# A minibinder against a Methylomonas membrane protein

A glutamate set among leucines and an isoleucine marks one end of the binding site on this target, a transmembrane protein from Methylomonas. The starting design, a 72-residue minibinder, laid its N-terminal loop against that glutamate and two helices across the rest of the site. All structures and binding outcomes here were computed, and none was measured.

Target sequence: MRAARISAIRCRLIALWAMCWLAWPVAADSADAKIKAGYLFNFTRLVEWPTPGDEPLHVCVVGADAVVEQLGELASRDSKGRALQIWSGTEELQICQLLYIDGDSAMLPGLLQQTKSRAVLTVSDQHGFAARGGGIGFYREQDQIKVEINPQTVSGAQLKVNALLMEIARIVVPSKP

Starting binder: MSEPKRKMTPEDREKFWEFMQGQGKVIASAYEDAEARGGDDPEARAERDRIVNNAWDAQDEAMDRALEKYPN

Computed backbone of the complex, before any changes:
Amino acid sequence: MRAARISAIRCRLIALWAMCWLAWPVAADSADAKIKAGYLFNFTRLVEWPTPGDEPLHVCVVGADAVVEQLGELASRDSKGRALQIWSGTEELQICQLLYIDGDSAMLPGLLQQTKSRAVLTVSDQHGFAARGGGIGFYREQDQIKVEINPQTVSGAQLKVNALLMEIARIVVPSKP
Amino acid sequence: MSEPKRKMTPEDREKFWEFMQGQGKVIASAYEDAEARGGDDPEARAERDRIVNNAWDAQDEAMDRALEKYPN
């Protein structure tokens, strides 16, 4: 009886340690994905595209499956805004109107180039994304996800950003030569 | 190069930022709460719908108030 109690205690301690180690990275990724998905959803309400709004807005997500999942949940409700069609990957790139690109994706520079001449809102958590010519960047400050906007990029894509979003964003201003 | 003139008070700007940052988590939490209730009878399905719709209605009302107070 004493040996069985000792074995159970050691197994519990090992299991708790392993669960703690495995759970931490997943929980952090899920929380960030919820925040980013919420921002992306609201960008579809606070940004105006030049095309009429009676068809679904096409939202493409590259390299961020957790963001796809969370955004799909937000888009599942019949809401008073424009309906959304969510795509994962690049197969529908030619119809994308909002394009989220994971900051670690090797495809990021090519996707920026391919969408440069179209009315596409580009979004990424790449460090300095807005300064590099992206539309809207996610950045982290004091463990919070915040938004920066390059207004030159956004207006060059014929997009209009609502003043509310401009109020809470860090505005990236190009340096003069 | 000067930044655009901001219209919101610092307090309202902080509240709107908190709303924007939190919406995805609030809605995800409502779906999780609804799913936890279970049951297949009409009353159980209506309760799950109410949980989700109440959360969305609160979020929509918060956005509408901000848009009305600070029009473009």
């Amino acid at each position: 009886m004493r040996a069985a109690r000792i074995s159970a205690i050691r197994c519990r301690l090992i299991a708790l340690w392993a669960m703690c180690w495995l759970a931490w990275p997943v929980a952090a990724d899920s929380a960030d994905a919820k925040i980013k998905a919420g921002y992306l959803f609201n960008f579809t309400r606070l940004v105006e595209w030049p095309t009429p709004g009676d068809e679904p807005l096409h939202v493409c997500v590259v390299g961020a499956d957790a963001v796809v999942e969370q955004l799909g949940e937000l888009a599942s409700r019949d809401s008073k805004g424009r309906a959304l069609q969510i795509w994962s990957g690049t197969e529908e790139l030619q119809i994308c109107q909002l394009l989220y690109i994971d900051g670690d994706s090797a495809m990021l520079p090519g996707l920026l180039q391919q969408t440069k001449s179209r009315a596409v809102l580009t979004v990424s958590d790449q460090h300095g994304f807005a300064a590099r010519g992206g539309g809207i960047g996610f950045y982290r400050e004091q463990d919070q996800i915040k938004v920066e906007i390059n207004p030159q990029t956004v207006s060059g894509a014929q997009l209009k950003v609502n003043a509310l979003l401009m109020e809470i964003a860090r505005i990236v201003v190009p340096s003069k030569p | 190069m000067s930044e655009p003139k901001r219209k919101m008070t610092p307090e309202d700007r902080e509240k709107f930022w908190e709303f924007m940052q939190g919406q995805g988590k609030v809605i995800a939490s409502a779906y999780e709460d609804a799913e936890a209730r279970g049951g297949d009878d009409p009353e159980a399905r209506a309760e799950r719908d109410r949980i989700v719709n109440n959360a969305w209605d609160a979020q929509d009302e918060a956005m509408d108030r901000a848009l009305e107070k600070y029009p473009n």

Each mutant was built on and compared with the parent, the best design up to that point. Mutated residues belong to the binder, and their contact partners to the target.

## The Glu167 end and the helical face

The first mutant combined Arg6 to Gln with Lys25 to Tyr. Arg6 had hydrogen-bonded to the target backbone around Glu167, and Lys25 had rested on Lys34 and Ile35. The pair was predicted to be deleterious. Tyr25 lay against Ala31 and Ile35, but Gln6 found no stable partner, suggesting that the loop had lost an anchor.

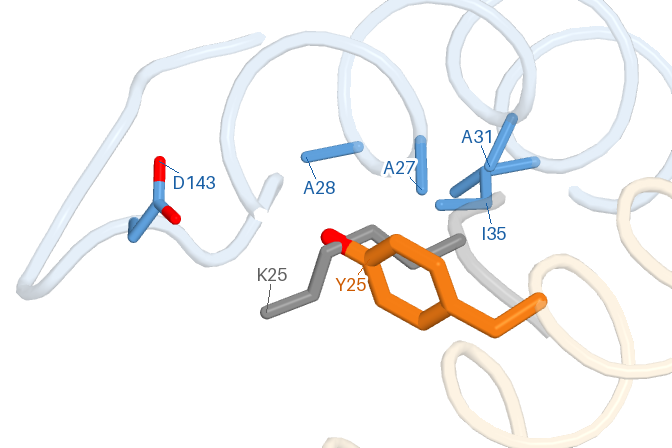
Lys25 to Tyr near target Ala31 and Ile35, with the old side chain gray, the new one orange and target residues blue. These views use one predicted model apiece and draw its polar contacts as dashes; some don't hold up in repeat predictions, and the text doesn't count them.

Arg13 to Asn and Gln23 to Asp replaced a salt bridge partner of target Glu167 and a hydrogen-bond partner of Asn42. This mutant was predicted to bind far worse. The binder shifted, Asn13 only grazed Glu167 and Ile168, and Asp23 made no lasting contact. Both side chains may have been too short.

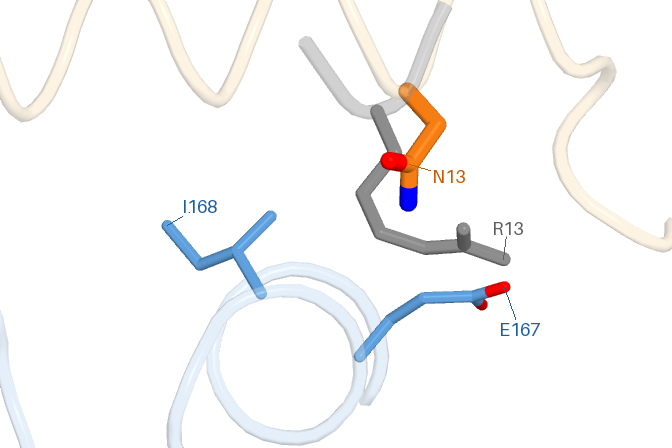
Arg13 to Asn beside target Glu167 and Ile168.

Arg13 to Lys came with Arg37 to Val, away from the interface, and Trp56 to Phe, where the indole had touched target Phe41, Leu74 and Arg77. The mutant underperformed in silico. Lys13 kept the Glu167 salt bridge, while Phe56 no longer reached Phe41. Binder Glu32, Asp57 and Asp60 lost their salt bridges, a possible cost that could not be assigned to any one mutation.

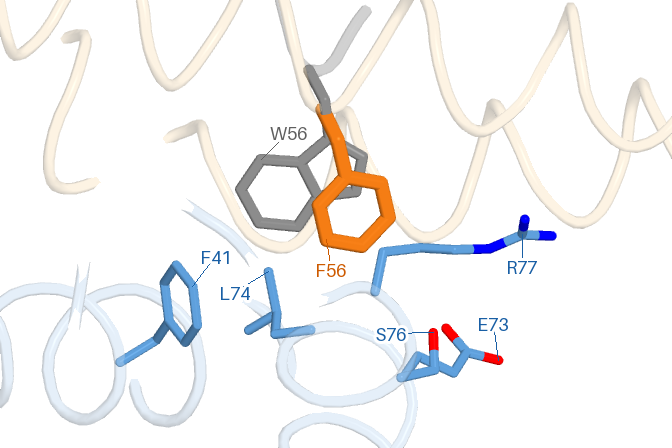
Trp56 to Phe among target Phe41, Leu74 and Arg77.

Lys25 to Asp altered the residue lying on target Lys34 and Ile35, and Leu67 to Ile the one on Leu164. Together they were predicted to be strongly deleterious. Asp25 left the interface, Ile67 met Leu46 instead, and the binder moved. Aspartate probably could not replace the packing supplied by lysine's long aliphatic stem.

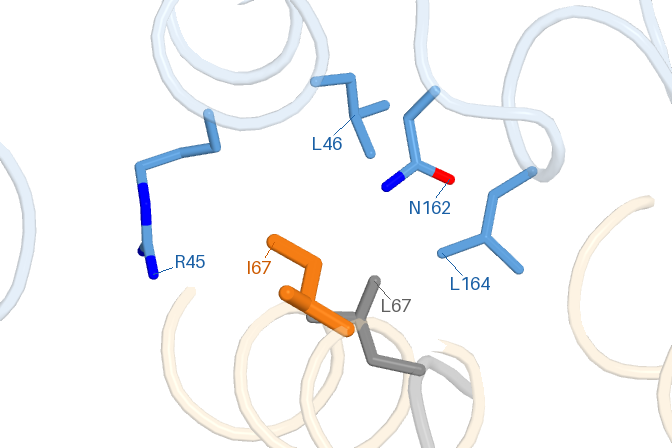
Leu67 to Ile near target Leu46 and Leu164.

Met8 to Glu was paired with Asp57 to Arg. Met8 had packed against target Leu164 and Glu167, and Asp57 had formed a salt bridge with Arg77. Predicted binding was much worse. Glu8 still touched Leu164 but brought its negative charge close to Glu167, and Arg57 lost Arg77. Charge repulsion was plausible at both sites.

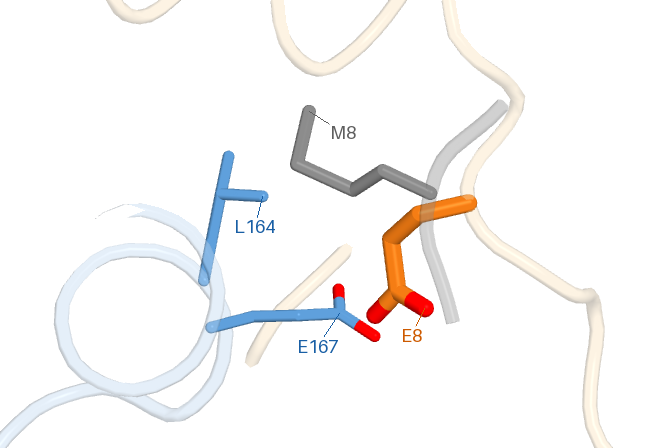
Met8 to Glu beside target Leu164 and Glu167.

## The groove around Tyr39 and Asn42

Tyr31 to Gln removed a ring that lay on target Glu73 and hydrogen-bonded to Ser76, while Met63 to Phe enlarged a residue touching Leu46. The mutant was predicted to bind worse. Gln31 hydrogen-bonded to Lys34, Gln70 and Glu73, and Phe63 spread across Asn42, Arg45, Leu46 and Leu164. These gains apparently did not offset the losses, which included binder Arg13's salt bridge to Glu167.

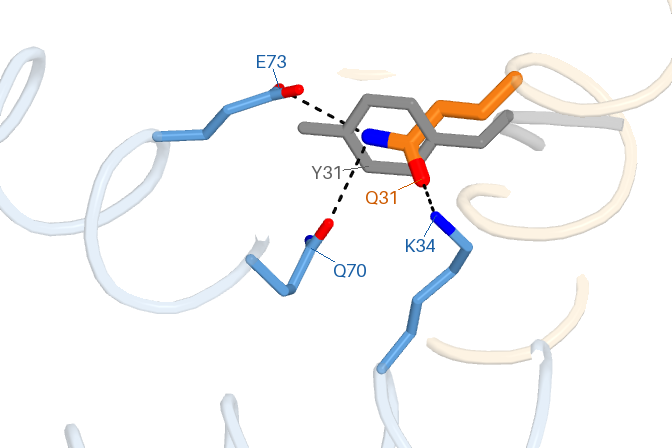
Tyr31 to Gln near target Lys34, Gln70 and Glu73.

Another mutant carried Trp17 to Tyr, Met20 to Leu and Asn72 to Tyr. Trp17 had engaged target Tyr39, Gln144, Lys146 and Ile168; Met20 had spanned Tyr39, Asn42, Leu46 and Ile168; and Asn72 had hydrogen-bonded to the Ala163 backbone. It underperformed badly in silico. Tyr17 remained well engaged, but Tyr72 lost the hydrogen bond and Leu20 reached neither Leu46 nor Ile168. Methionine's flexible length may suit this hydrophobic floor better than a branched chain.

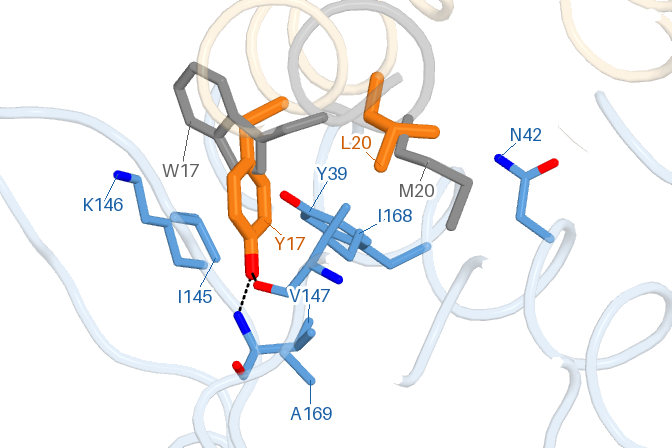
Trp17 to Tyr and Met20 to Leu near target Tyr39, Asn42, Lys146 and Ile168.

Phe16 to Tyr, Lys25 to Arg and Ala66 to Gln changed residues that touched target Leu164 and Ile168, Lys34 and Ile35, and Leu164, respectively. The combination was predicted to be neutral. In a shifted binding mode, Tyr16 kept only Ile168, Arg25 hydrogen-bonded to the Asp143 backbone, and Gln66 stayed on Leu164. Gains and losses may have cancelled.

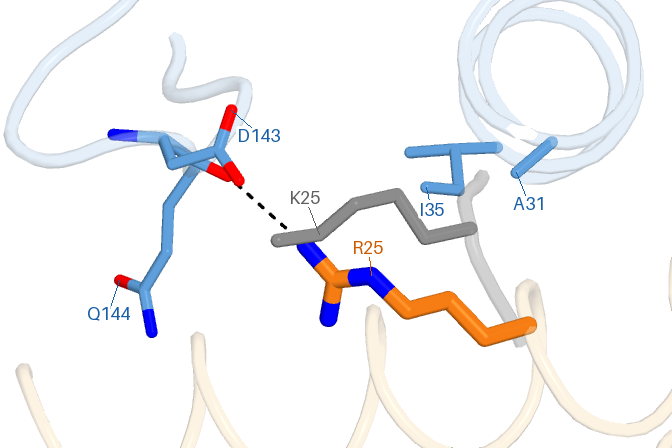
Lys25 to Arg near target Ile35 and Asp143.

Trp17 to Lys, Gln23 to Thr and Lys25 to Leu altered the contacts with target Tyr39 and its neighbors, with Asn42, and with Lys34 and Ile35. The mutant was predicted to bind about as well as the parent. The binder repositioned, placing Lys17 on Glu167 and Ile168 and Leu25 on Gln144, while Thr23 disengaged and Met20 lost much of its packing. The contacts did not explain why this was tolerated.

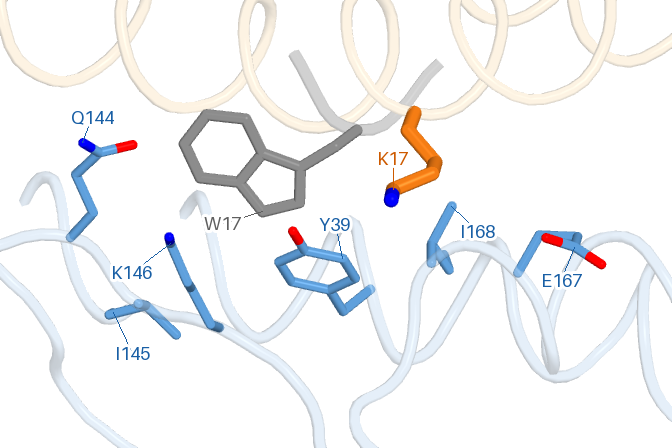
Trp17 to Lys near target Tyr39, Glu167 and Ile168.

## The Leu74 and Arg77 patch

Lys5 to Arg, at a loop position with no stable contact, accompanied Trp56 to Phe, over target Phe41, Leu74 and Arg77. This pair was predicted to be beneficial and became the parent. Arg5 reached Ala163 and formed a salt bridge with Glu167, while Phe56 kept Leu74 and Arg77. Since Phe56 had also appeared in an underperforming mutant, the new loop contacts were a plausible source of the gain, though neither mutation was tested alone.

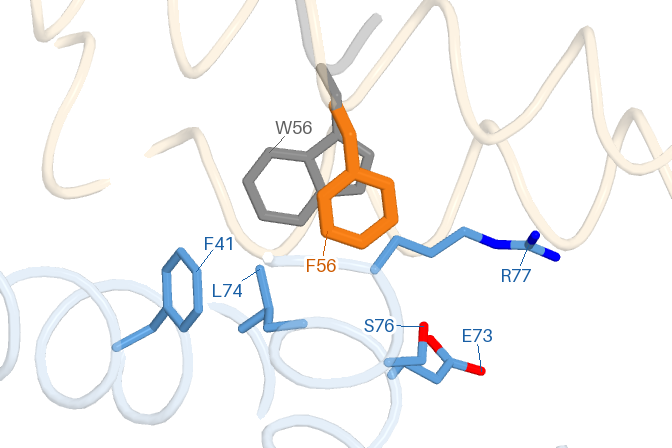
Trp56 to Phe beside target Phe41, Leu74 and Arg77.

Gln21 to Glu and Ala28 to Glu put acids where the parent touched target Tyr39 and Lys34, and Phe56 to Trp restored the indole over Leu74 and Arg77. The predicted effect was severely deleterious. Trp56 regained Phe41, but Glu21 hardly touched Tyr39, and Glu28 lay on Lys34 without a salt bridge. The acids may have paid a desolvation cost for little return.

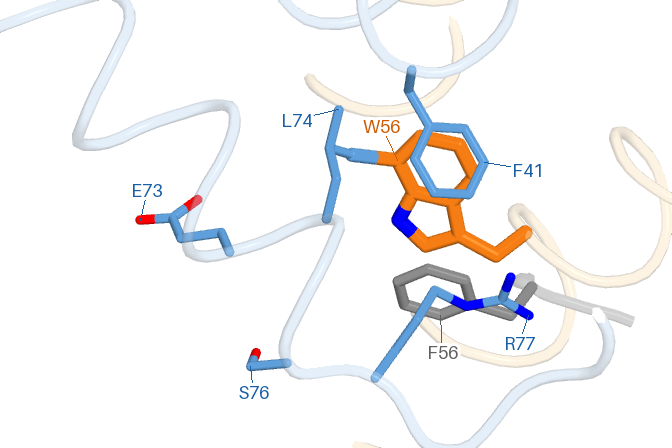
Phe56 to Trp among target Phe41, Leu74 and Arg77.

The same reversion, Phe56 to Trp, was combined with Gly24 to Asn, where glycine had only brushed target Lys34, Gly38 and Leu74. This mutant was predicted to bind worse. Asn24 met Ile35, Trp56 added Lys34 and Glu73, and the displaced binder lost Arg5's hold on Ala163 and Glu167. A side chain at position 24 may have crowded the helices.

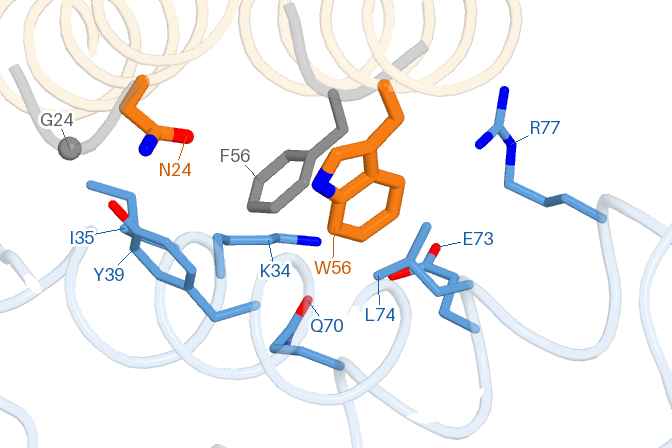
Phe56 to Trp and Gly24 to Asn near target Lys34, Ile35, Leu74 and Arg77.

## The Lys34 side and the second helix

Gly24 to Asp changed that same glycine, while Glu32 to Leu and Asp49 to Arg replaced salt bridge partners of target Lys34 and Arg77. The mutant underperformed its parent in silico. Leu32 and Arg49 had no stable partners, Asp24 pressed on Ile35, and again the binder moved and Arg5 disengaged. This fitted crowding at position 24, although the lost salt bridges could also have been responsible.

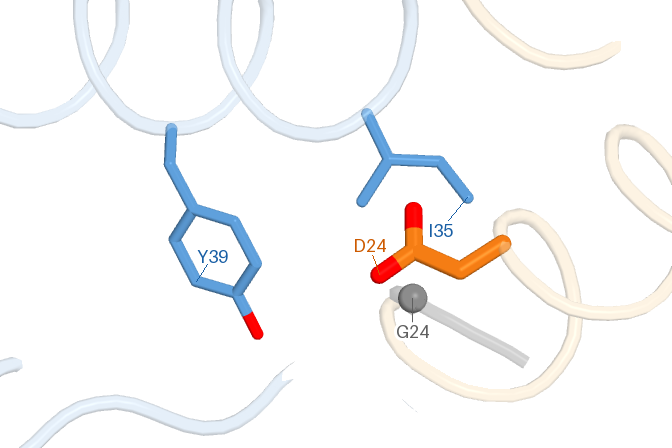
Gly24 to Asp near target Ile35 and Tyr39.

Gln23 to Thr and Lys25 to Leu returned, now with Ala66 to Phe. In the parent, Gln23 touched target Phe41 and Asn42, Lys25 lay on Lys34 and Ile35, and Ala66 scarcely reached Leu164. The mutant outperformed in silico, and all three mutations were carried forward. Thr23 hydrogen-bonded to Asn42, Leu25 kept both partners, and Phe66 remained marginal; Arg5 lost its salt bridge. Leucine plausibly preserved packing while removing a positive charge beside Lys34. The earlier, neutral mutant with Thr23 and Leu25 had lacked Trp17 and bound differently in the model, so context probably mattered.

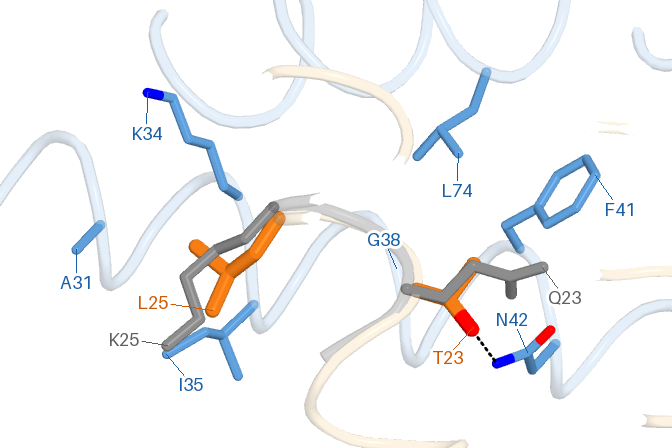
Gln23 to Thr and Lys25 to Leu near target Lys34, Ile35 and Asn42.

Phe56 to His and Leu67 to Lys changed the residues on target Leu74 and Arg77 and on Leu164, alongside Glu68 to Arg outside the interface. The set was predicted to be neutral and was not kept. His56 retained its packing and hydrogen-bonded to the Glu73 backbone, Lys67 bonded to the Arg45 backbone, and Arg68 stayed free. Binder Phe66 settled on Leu164, perhaps compensating for the missing leucine.

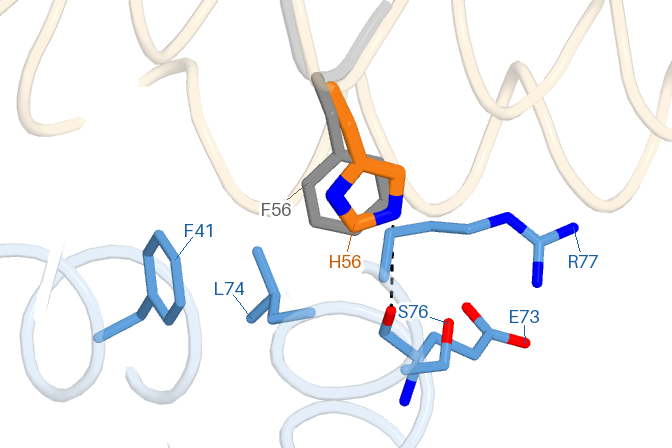
Phe56 to His near target Glu73, Leu74 and Arg77.

## What the target favors

The best design carried Lys5 to Arg, Gln23 to Thr, Lys25 to Leu, Trp56 to Phe and Ala66 to Phe. It was predicted to bind better than the start, with a confidently modelled interface.

Final binder: MSEPRRKMTPEDREKFWEFMQGTGLVIASAYEDAEARGGDDPEARAERDRIVNNAFDAQDEAMDRFLEKYPN

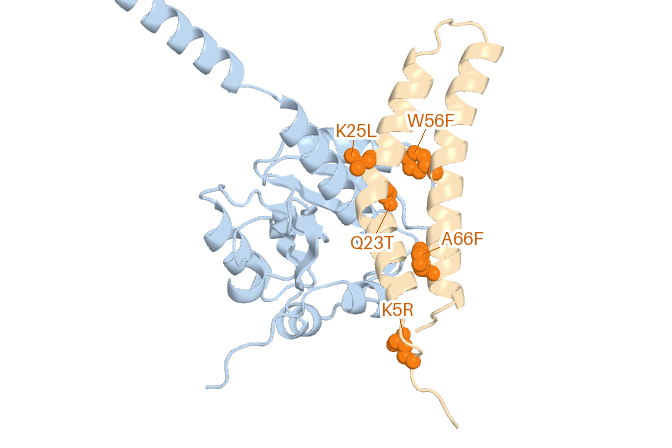
The final complex, with the target pale blue, the binder pale orange and side chains that differ from the start as orange spheres.

Because mutations always came in groups, these preferences are inferences. The predictions favored hydrophobic cover for target Leu46, Leu164 and Ile168, supplied by binder Met8, Phe16 and Met20, with Trp17 beside Tyr39. They also favored long basic residues in the binder near Glu167, a hydrogen-bonding group at position 23 for Asn42, leucine at 25 against Ile35, and tyrosine at 31 on Glu73. A ring at 56 covered Leu74 and Arg77 and did not need to be tryptophan. Binder acids at 32, 49, 60 and 64 complemented target Lys34, Arg77, Arg45 and Lys80.

The predictions disfavored acids near Glu167 or at binder positions 21, 23, 25 and 28, arginine in place of the acids facing Arg77, and replacement of Gly24 with asparagine or aspartate.